The target is a YafQ family toxin from a type II toxin-antitoxin system of Gammaproteobacteria.

Target sequence: MAKGSKKNSKGKDAPKRPAELLPRKLDYTSQFARSWERYNKAGRYDLSQIREVCQYLVWRMPLPAQYRDHELAGKPWMGHRELHLDGDFLLVYQRNEEKNLIMLIDIGTHSELFG

Starting nanobody, numbered sequentially along the chain: QVQLQESGGGLVQPGGSLRLSCAASGFTIGDYFMYWVRQAPEKGLEWVSTIDPGDGKTYYKDSVKGRFTVSRDNAKNTLYLQMNSLKPEDAAQYYCATTDLRGLRLKTYRGQGTQVTVSS

Backbone model:
């Protein structure tokens, strides 16, 4: 006995590929904002690299290999990615494909973020 | 007052060539990532090509590599897309675009587009 209504397929066709939604949205956490402000004041690292990386991420371009972008493992970091900026400086972020969104999570040195 | 204006579209046969231009004003194109994107009927925007600021490294969607070439003329503040060996699947409205990310606030500028039609 079928369940009555197949429930509106909402009239739209098939789910579509995120690659056709450009650019992605960009947002950041309050933790990222605090770390950004601290590093921006200190001036020790060139934060313009983060703006460059965001161009690649929001336009769905392949990231240059130098950034060593990769998925993080382990409980608090499941679903997160990190990439490497100059030195031991890292960006942690998420790609939310359902919302077509890049969420910047934090920046810092390896020990600050994971230590 | 950022403005982008595409031109050079038209009707070509499969295998033909077109050169698109994008005249920019209100900013210096050599200082920004510049993008070509396209939209076929009933589809979303699709990234095609990018040229980065400074030394002008170029990037291409796999399906157009070897056939399309992005370039710019900084003296004319104009971006170009040379399209060779055109295929029916390349038919689309083509746009040039750029993104300003001051303070990580995304602001995108895009022109009105130019139509490329590929048919025999």
């Amino acid at each position: 006995m079928a369940k009555g209504s197949k429930k509106n397929s909402k009239g739209k066709d098939a789910p579509k590929r995120p690659a056709e939604l450009l650019p992605r949205k960009l947002d950041y956490t309050s933790q990222f904002a605090r770390s950004w402000e601290r590093y921006n004041k200190a001036g020790r690292y060139d934060l313009s690299q983060i703006r460059e990386v965001c161009q690649y991420l929001v336009w769905r371009m392949p990231l240059p290999a130098q950034y060593r972008d990769h998925e993080l493992a382990g409980k608090p970091w499941m679903g997160h990615r990190e990439l490497h900026l100059d030195g031991d400086f890292l960006l942690v972020y998420q790609r939310n494909e359902e919302k077509n969104l890049i969420m910047l999570i934090d920046i810092g040195t390896h020990s600050e973020l994971f230590g | 007052q950022v403005q982008l204006q595409e031109s050079g579209g038209g009707l070509v046969q499969p295998g033909g060539s077109l050169r698109l231009s994008c005249a920019a004003s209100g900013f210096t194109i050599g200082d920004y990532f510049m993008y070509w994107v396209r939209q076929a009927p009933e589809k979303g925007l699709e990234w095609v090509s990018t040229i980065d600021p400074g030394d002008g490294k170029t990037y291409y969607k796999d399906s157009v590599k070897g056939r399309f070439t992005v370039s710019r003329d900084n003296a004319k503040n104009t971006l170009y897309l040379q399209m060779n060996s055109l295929k029916p699947e390349d038919a689309a409205q083509y746009y040039c675009a750029t993104t300003d990310l001051r303070g990580l606030r995304l602001k995108t500028y895009r022109g009105q587009g130019t139509q490329v039609t590929v048919s025999s």

All structures and binding effects described here are computed, not measured.

The starting nanobody is the parent until a variant beats it. Its T50, in CDR2, rests against the target's M61. Does the mutation T to F at position 50 give the target a stronger partner?

No, a weaker one is predicted, so the parent stays. F50 keeps M61 and reaches the target's Y56, but the binder's Y59 loses touch with both, including a hydrogen bond to Y56. The new ring probably crowds out its neighbour.

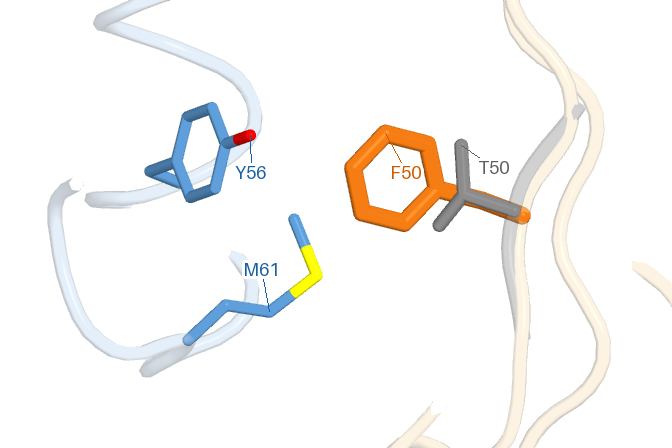
T to F at position 50 beside target Y56 and M61, with the old binder overlaid on the new pose (old side chain gray, new orange, target blue). In every panel, a dashed line is a polar contact in that particular model; the description keeps to bonds found in a majority of the models.

In CDR3, T99 hydrogen-bonds to the target's W59, while D100 has no steady contact. Can T to V at position 99, with D to E at position 100, be regarded as beneficial for binding?

No, the pair is predicted to be highly detrimental. No reliable pose emerges. Valine lacks the hydroxyl that threonine offers W59, a plausible cause, though this step cannot separate the mutations.

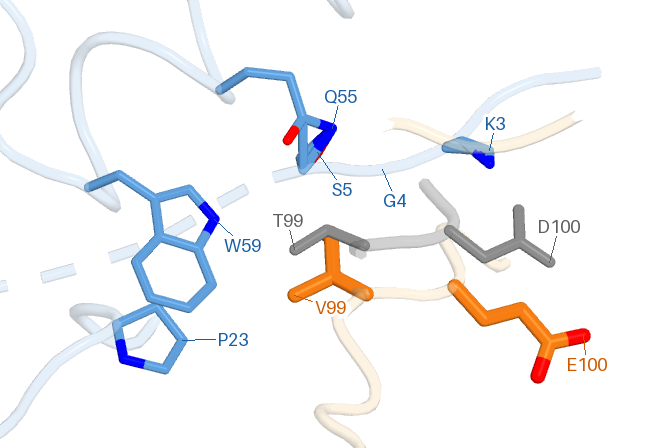
T to V at position 99 and D to E at position 100, with target P23, Q55 and W59.

Y35 in CDR1 hydrogen-bonds to the target's Q55 and lies against its W59, and L101 in CDR3 also touches Q55. Does Y to E at position 35, with L to M at position 101, make a tighter or a looser binder?

Far looser, by prediction. The variant cannot be placed with confidence. Putting a charge where an aromatic ring met W59 may be the costly part.

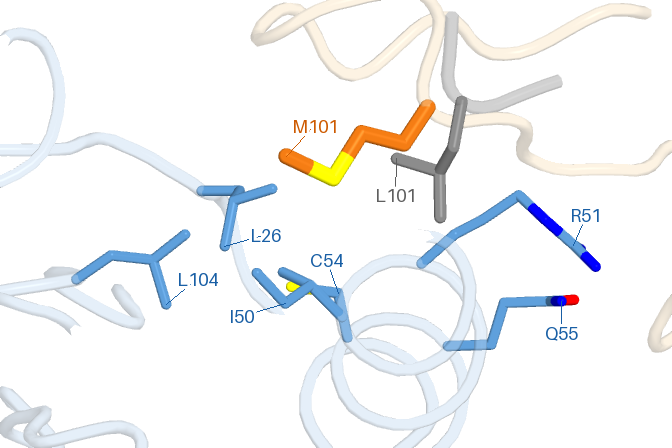
L to M at position 101, with target L26, R51, C54 and Q55.

The binder's T50 and Y59, both in CDR2, touch the target's M61, and Y59 also bonds to its Y56. With T to I at position 50 and Y to W at position 59, does the nanobody bind less or more avidly?

Less avidly, as modelled. Both new residues keep the old contacts, and the binder's F33 gains target E52. However, the binder's W47 loses target P62, L106 loses target P23, and T99 loses its hydrogen bond. Extra bulk in CDR2 may disturb the fit farther away.

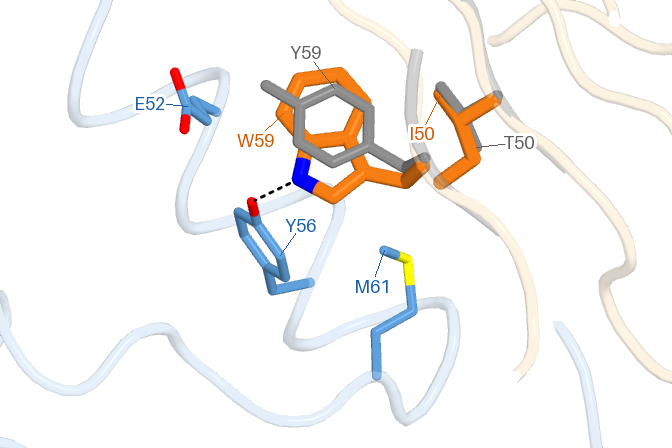
T to I at position 50 and Y to W at position 59, with target E52, Y56 and M61 and the old binder overlaid on the new pose.

Take again T50 and Y59, which together cover the target's Y56 and M61. How does a variant with T to H at position 50 and Y to V at position 59 bind compared with the parent?

It is predicted to bind much more weakly. There is no trustworthy pose to inspect, but valine may be too short to reach Y56, and histidine too large for position 50.

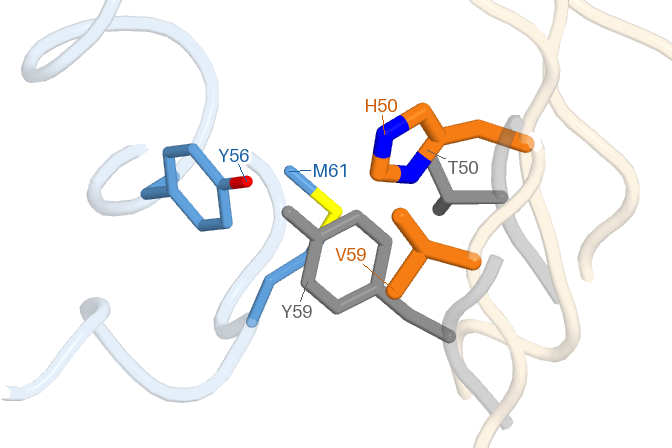
T to H at position 50 and Y to V at position 59, with target Y56 and M61.

Back in CDR3, T99 bonds to the target's W59 and L101 leans on its Q55. Does T to S at position 99, with L to V at position 101, give the target a stronger partner?

Yes, a stronger one is predicted, and it becomes the parent. S99 keeps the W59 bond, nestles against that residue, and adds hydrogen bonds to Q55, including one involving the backbone. V101 meets target R51, and the binder's L106 gains target V58. Smaller side chains probably let the loop settle closer to the target's helix.

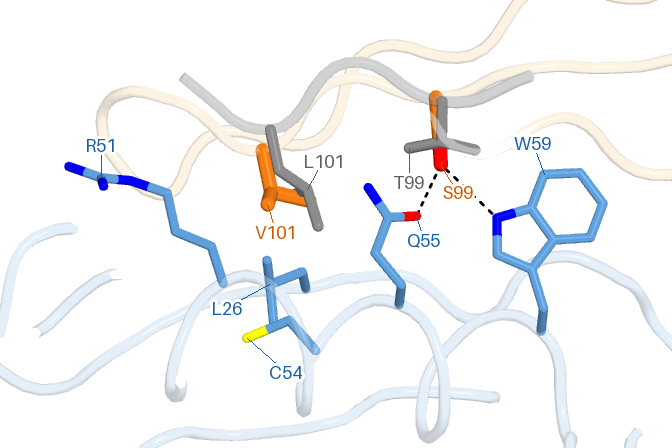
T to S at position 99 and L to V at position 101, with target R51, Q55 and W59.

The binder's Y35 now bonds to target Q55 and touches W59 and M61, while L106 in CDR3 contacts target P23, L26 and V58. Is Y to L at position 35, with L to F at position 106, beneficial?

No, it is computed to be detrimental. L35 keeps the nonpolar contacts but cannot bond to Q55, and F106 trades P23 for target C54 and Q55. The pose shifts and the binder's Y59 disengages. Either the missing hydroxyl or the larger ring could be responsible.

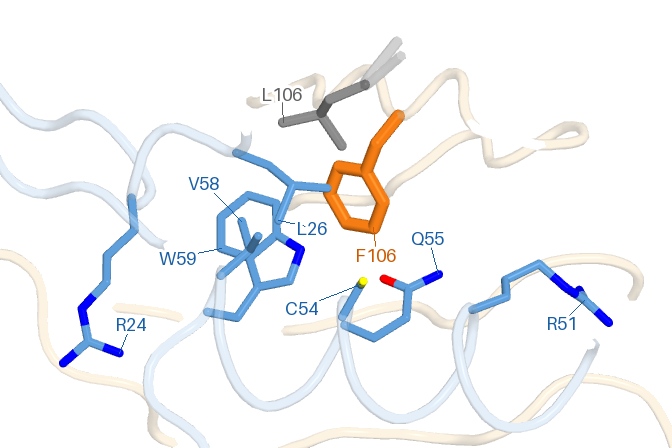
L to F at position 106, with target L26, C54, Q55 and V58.

A97, at the base of CDR3, sits against the target's W59. Relative to the parent, does A to F at position 97 make a tighter or a looser binder?

Looser, the prediction says. F97 still touches W59, and the binder's Y35 even gains a hydrogen bond to it, so the contacts do not explain the loss. The space may simply suit a small residue.

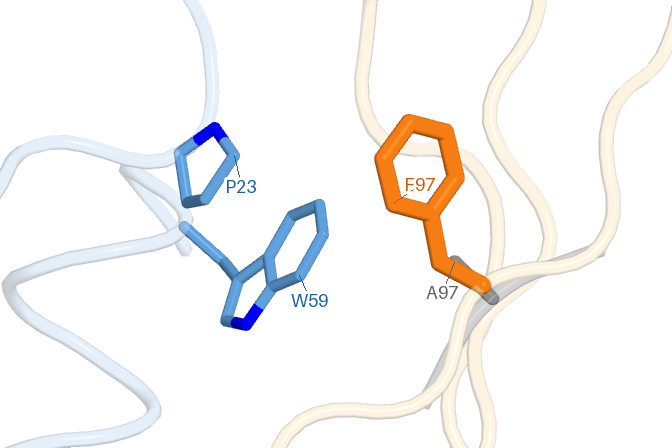
A to F at position 97, with target P23 and W59.

F33 in CDR1 covers the target's E52 and Q55, and the binder's L106 meets target P23, L26 and V58. With F to N at position 33 and L to F at position 106, is binding less or more avid?

Far less avid, as modelled. N33 bonds to Q55 but gives up the ring's packing, and F106 lies on target L26, C54 and Q55. The pose shifts, the binder's Y59 leaves target Y56, and S99 loses its backbone bond to Q55. Both variants carrying F106 shift, which suggests that this ring displaces the binder.

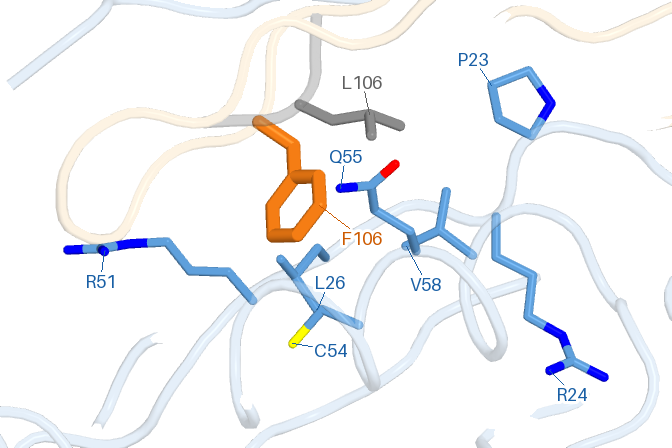
L to F at position 106, with target P23, L26, C54 and Q55.

The binder's Y35 engages target Q55, W59 and M61, and its T50 also touches M61. Can Y to V at position 35, with T to W at position 50, be considered beneficial?

No, the predicted effect is detrimental. V35 retains only W59. W50 spreads over target Y56, M61 and P62, while the binder's Y59 loses its contacts. As with phenylalanine, a ring here seems to take its neighbour's place.

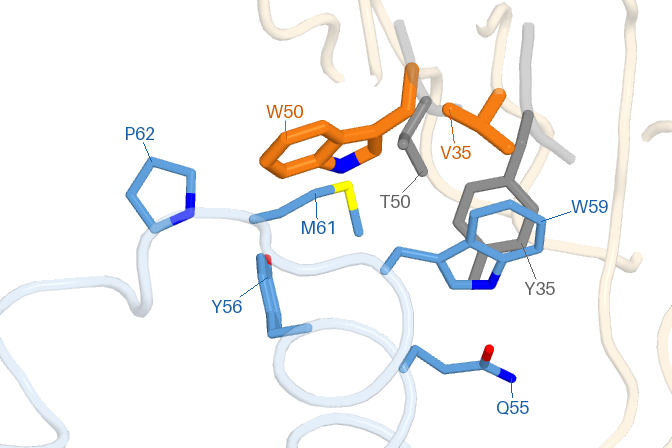
Y to V at position 35 and T to W at position 50, with target Q55, Y56, W59, M61 and P62.

In the parent, T108 of CDR3 touches the target's P23. How does T to I at position 108 change binding?

The variant is expected to bind much more weakly. I108 keeps P23 and adds target W59, so the contacts leave this large loss unexplained.

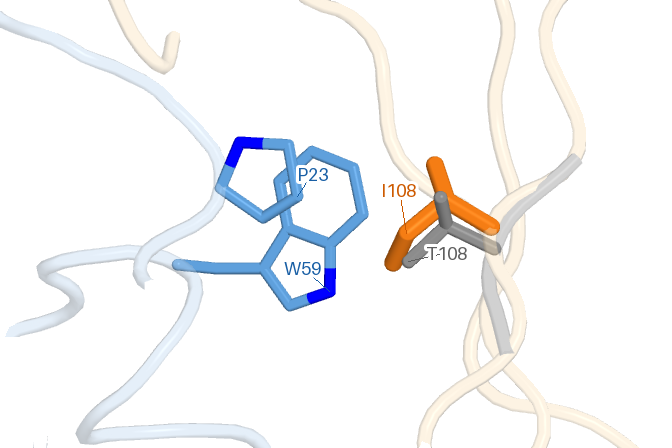
T to I at position 108, with target P23 and W59.

The binder's Y59 bonds to target Y56 and lies against Y56 and M61, while R102 in CDR3 only grazes target R51. Does Y to N at position 59, with R to P at position 102, give the target a stronger partner?

No, a far weaker one is predicted, without a dependable pose. Proline may distort CDR3, or the short, polar asparagine may cover Y56 poorly.

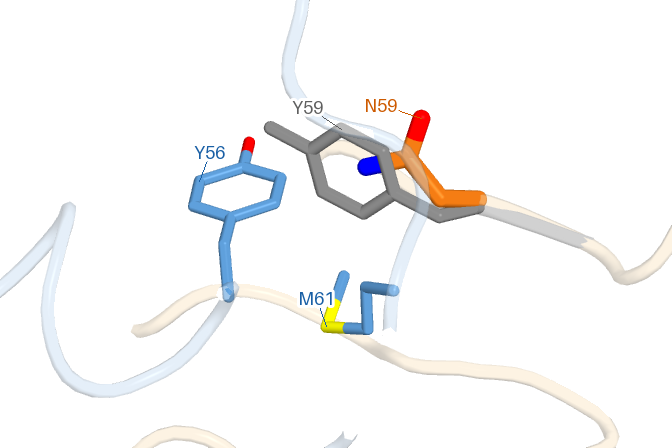
Y to N at position 59, with target Y56 and M61 and the variant overlaid on the parent's pose.

The binder's F33 contacts target E52 and Q55, and its V101 contacts target R51. Is F to Y at position 33, with V to F at position 101, beneficial?

No, it is predicted to make little difference, and the parent stays. F101 adds target L26 and C54, and new hydrogen bonds join binder Y35 to target W59 and binder G103 to R51. But Y33 loses E52, binder S99 loses its backbone bond, and some packing on target M61 and P23 disappears. Gains and losses appear to cancel.

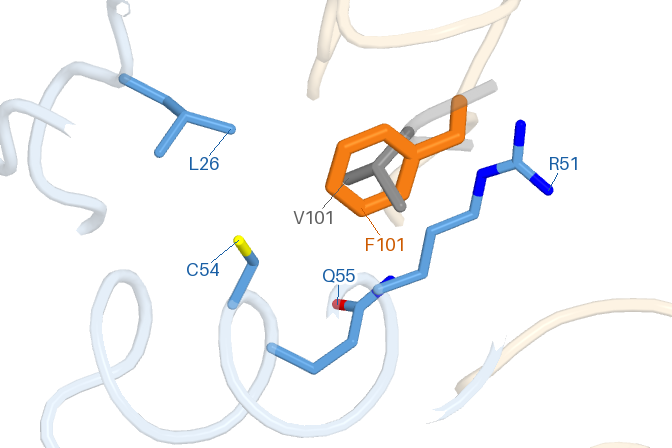
V to F at position 101, with target L26, R51, C54 and Q55.

The binder's F33 thus still lies on target E52 and Q55. Does F to W at position 33, alone, make a tighter or a looser binder?

Tighter, by prediction, and this variant becomes the parent. W33 keeps both contacts and extends to target Y56, while the binder's V101 gains target C54. The broader ring probably covers more of the helix without displacing its neighbours.

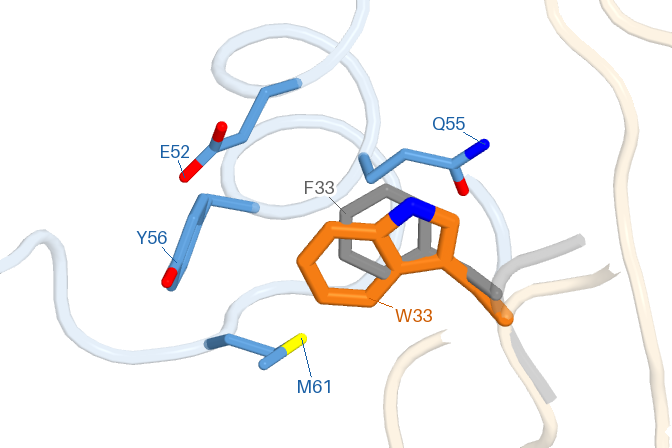
F to W at position 33, with target E52, Q55, Y56 and M61.

The binder's Y59 bonds to target Y56 and touches M61, and its T108 touches target P23. With Y to M at position 59 and T to Y at position 108, does the nanobody bind less or more avidly?

More avidly, as computed, so both mutations carry forward. M59 rests on Y56 without a hydrogen bond, and Y108 stays on P23. Binder V101 gains target L26, while binder V37 loses target L22. Aromatic rings often pack well against proline, which may help here, but neither mutation is tested alone.

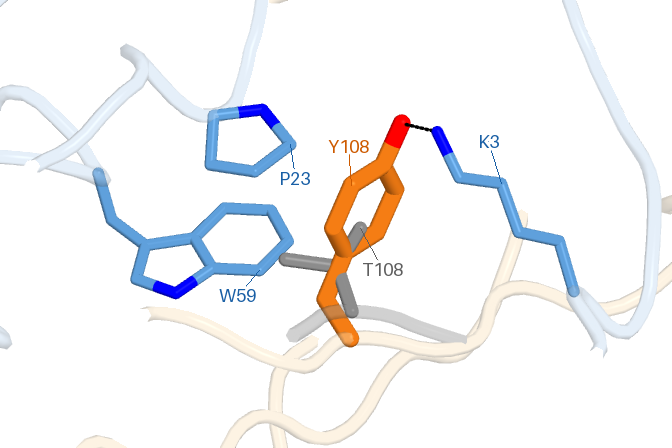
T to Y at position 108, with target K3, P23 and W59 and the old binder overlaid on the new pose.

The binder's S99 hydrogen-bonds to target Q55 and W59, and its Y108 lies on target P23. How does a variant with S to T at position 99 and Y to P at position 108 compare with the parent?

It is predicted to bind more weakly. T99 touches W59 but makes none of serine's hydrogen bonds. P108 keeps P23, yet the binder's V101 and L106 both lose contacts. The added methyl or the rigid proline may unseat CDR3.

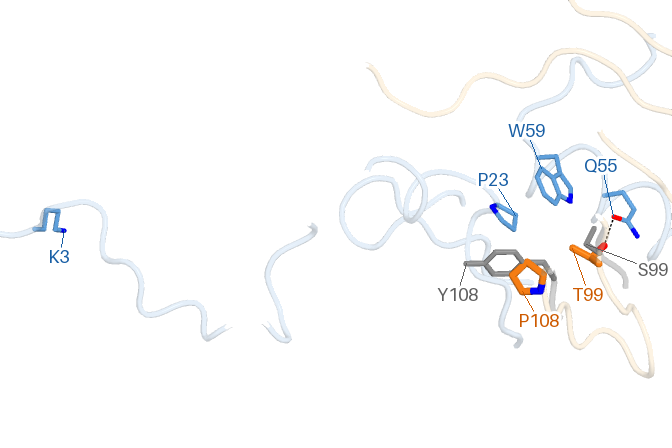
S to T at position 99 and Y to P at position 108, with target P23, Q55 and W59.

In CDR3, V101 contacts target L26, R51, C54 and Q55, and L104 sits against the target's aromatic Y28, F32 and W36. Can V to F at position 101, with L to G at position 104, be regarded as beneficial?

No, it is modelled as detrimental. F101 keeps similar partners and makes a backbone hydrogen bond to R51, but G104 only brushes L26 and Y28. The binder's R102 also comes near the like-charged R51. Since F101 appeared earlier in a neutral step, losing leucine's hydrophobic contact is the likelier cause.

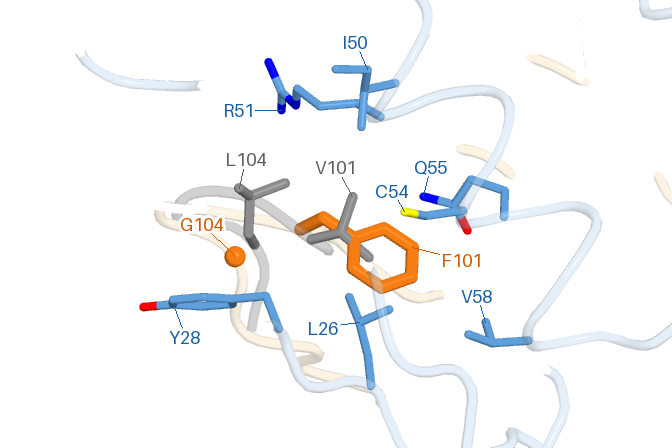
V to F at position 101 and L to G at position 104, with target L26, Y28, R51, C54 and Q55.

The parent's S99 bonds to target Q55 and W59, and its L106 now touches only target P23. Does S to L at position 99, with L to M at position 106, make a tighter or a looser binder?

Much looser, in the prediction. L99 meets target V58 and W59, and M106 adds target L26, but serine's hydrogen bonds are gone. Extra nonpolar contact apparently cannot replace them.

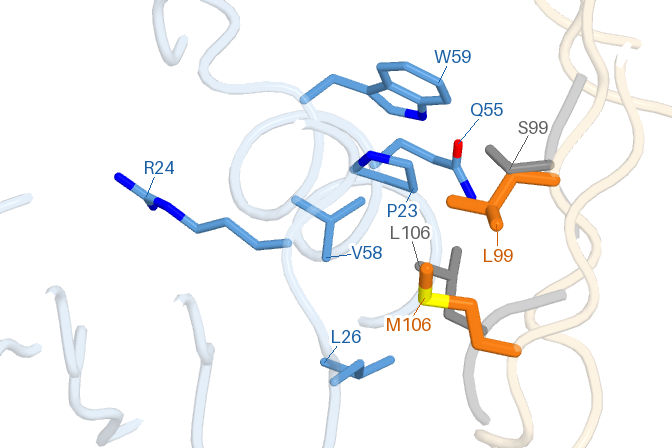
S to L at position 99 and L to M at position 106, with target P23, L26, Q55, V58 and W59.

The binder's V101 sits among target L26, R51, C54 and Q55. With V to Q at position 101, is binding less or more avid?

Less avid, as predicted. Q101 keeps R51 and hydrogen-bonds to Q55 but leaves L26 and C54. The binder's S99 loses its backbone bond to Q55 and its bond to target W59. Glutamine probably suits this partly hydrophobic patch poorly and may compete with S99 for Q55.

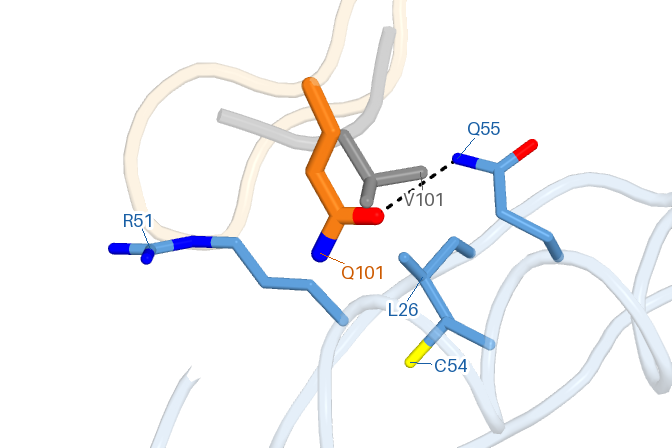
V to Q at position 101, with target L26, R51, C54 and Q55.

The best design overall carries F to W at position 33, Y to M at position 59, T to S at position 99, L to V at position 101 and T to Y at position 108. It is predicted to bind far better than the starting nanobody, with a confidently modelled interface.

Final sequence: QVQLQESGGGLVQPGGSLRLSCAASGFTIGDYWMYWVRQAPEKGLEWVSTIDPGDGKTMYKDSVKGRFTVSRDNAKNTLYLQMNSLKPEDAAQYYCATSDVRGLRLKYYRGQGTQVTVSS

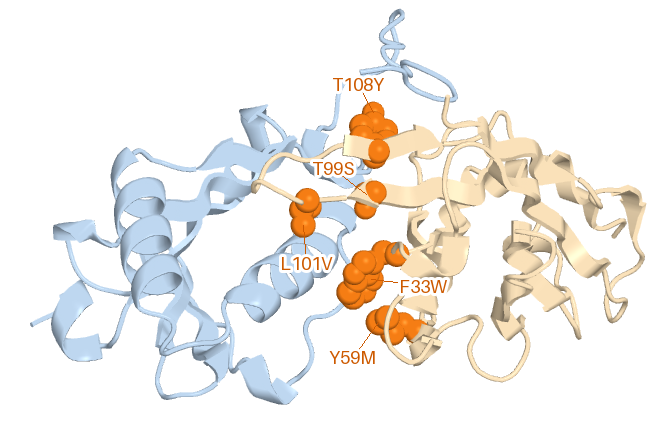
The final complex, with the target pale blue, the binder pale orange and side chains that differ from the start as orange spheres.

The predictions favor a binder centred on the target's helical Q55 and W59. On the binder, that means a small hydrogen-bonding serine at position 99, tyrosine at 35 to bond with the same pair, and a broad tryptophan at 33 lying along the helix. Hydrophobic contacts surround this core: compact valine at 101 beside target L26 and C54, leucine at 104 against target Y28, F32 and W36, and leucine at 106 on target P23. Methionine at 59 and tyrosine at 108 are favored as a pair. The binder's framework V37, L45 and W47 also make contact, but remain untested.

The predictions disfavor larger residues at binder positions 50 and 97, glutamine at 101 and isoleucine at 108. Paired mutations also argue, less directly, against nonpolar residues at 99, replacing Y35, glycine at 104, phenylalanine at 106 and proline at 102 or 108. Added contact alone is a poor guide, and the favored mutations all preserve the hydrogen bonds to the target's Q55 and W59.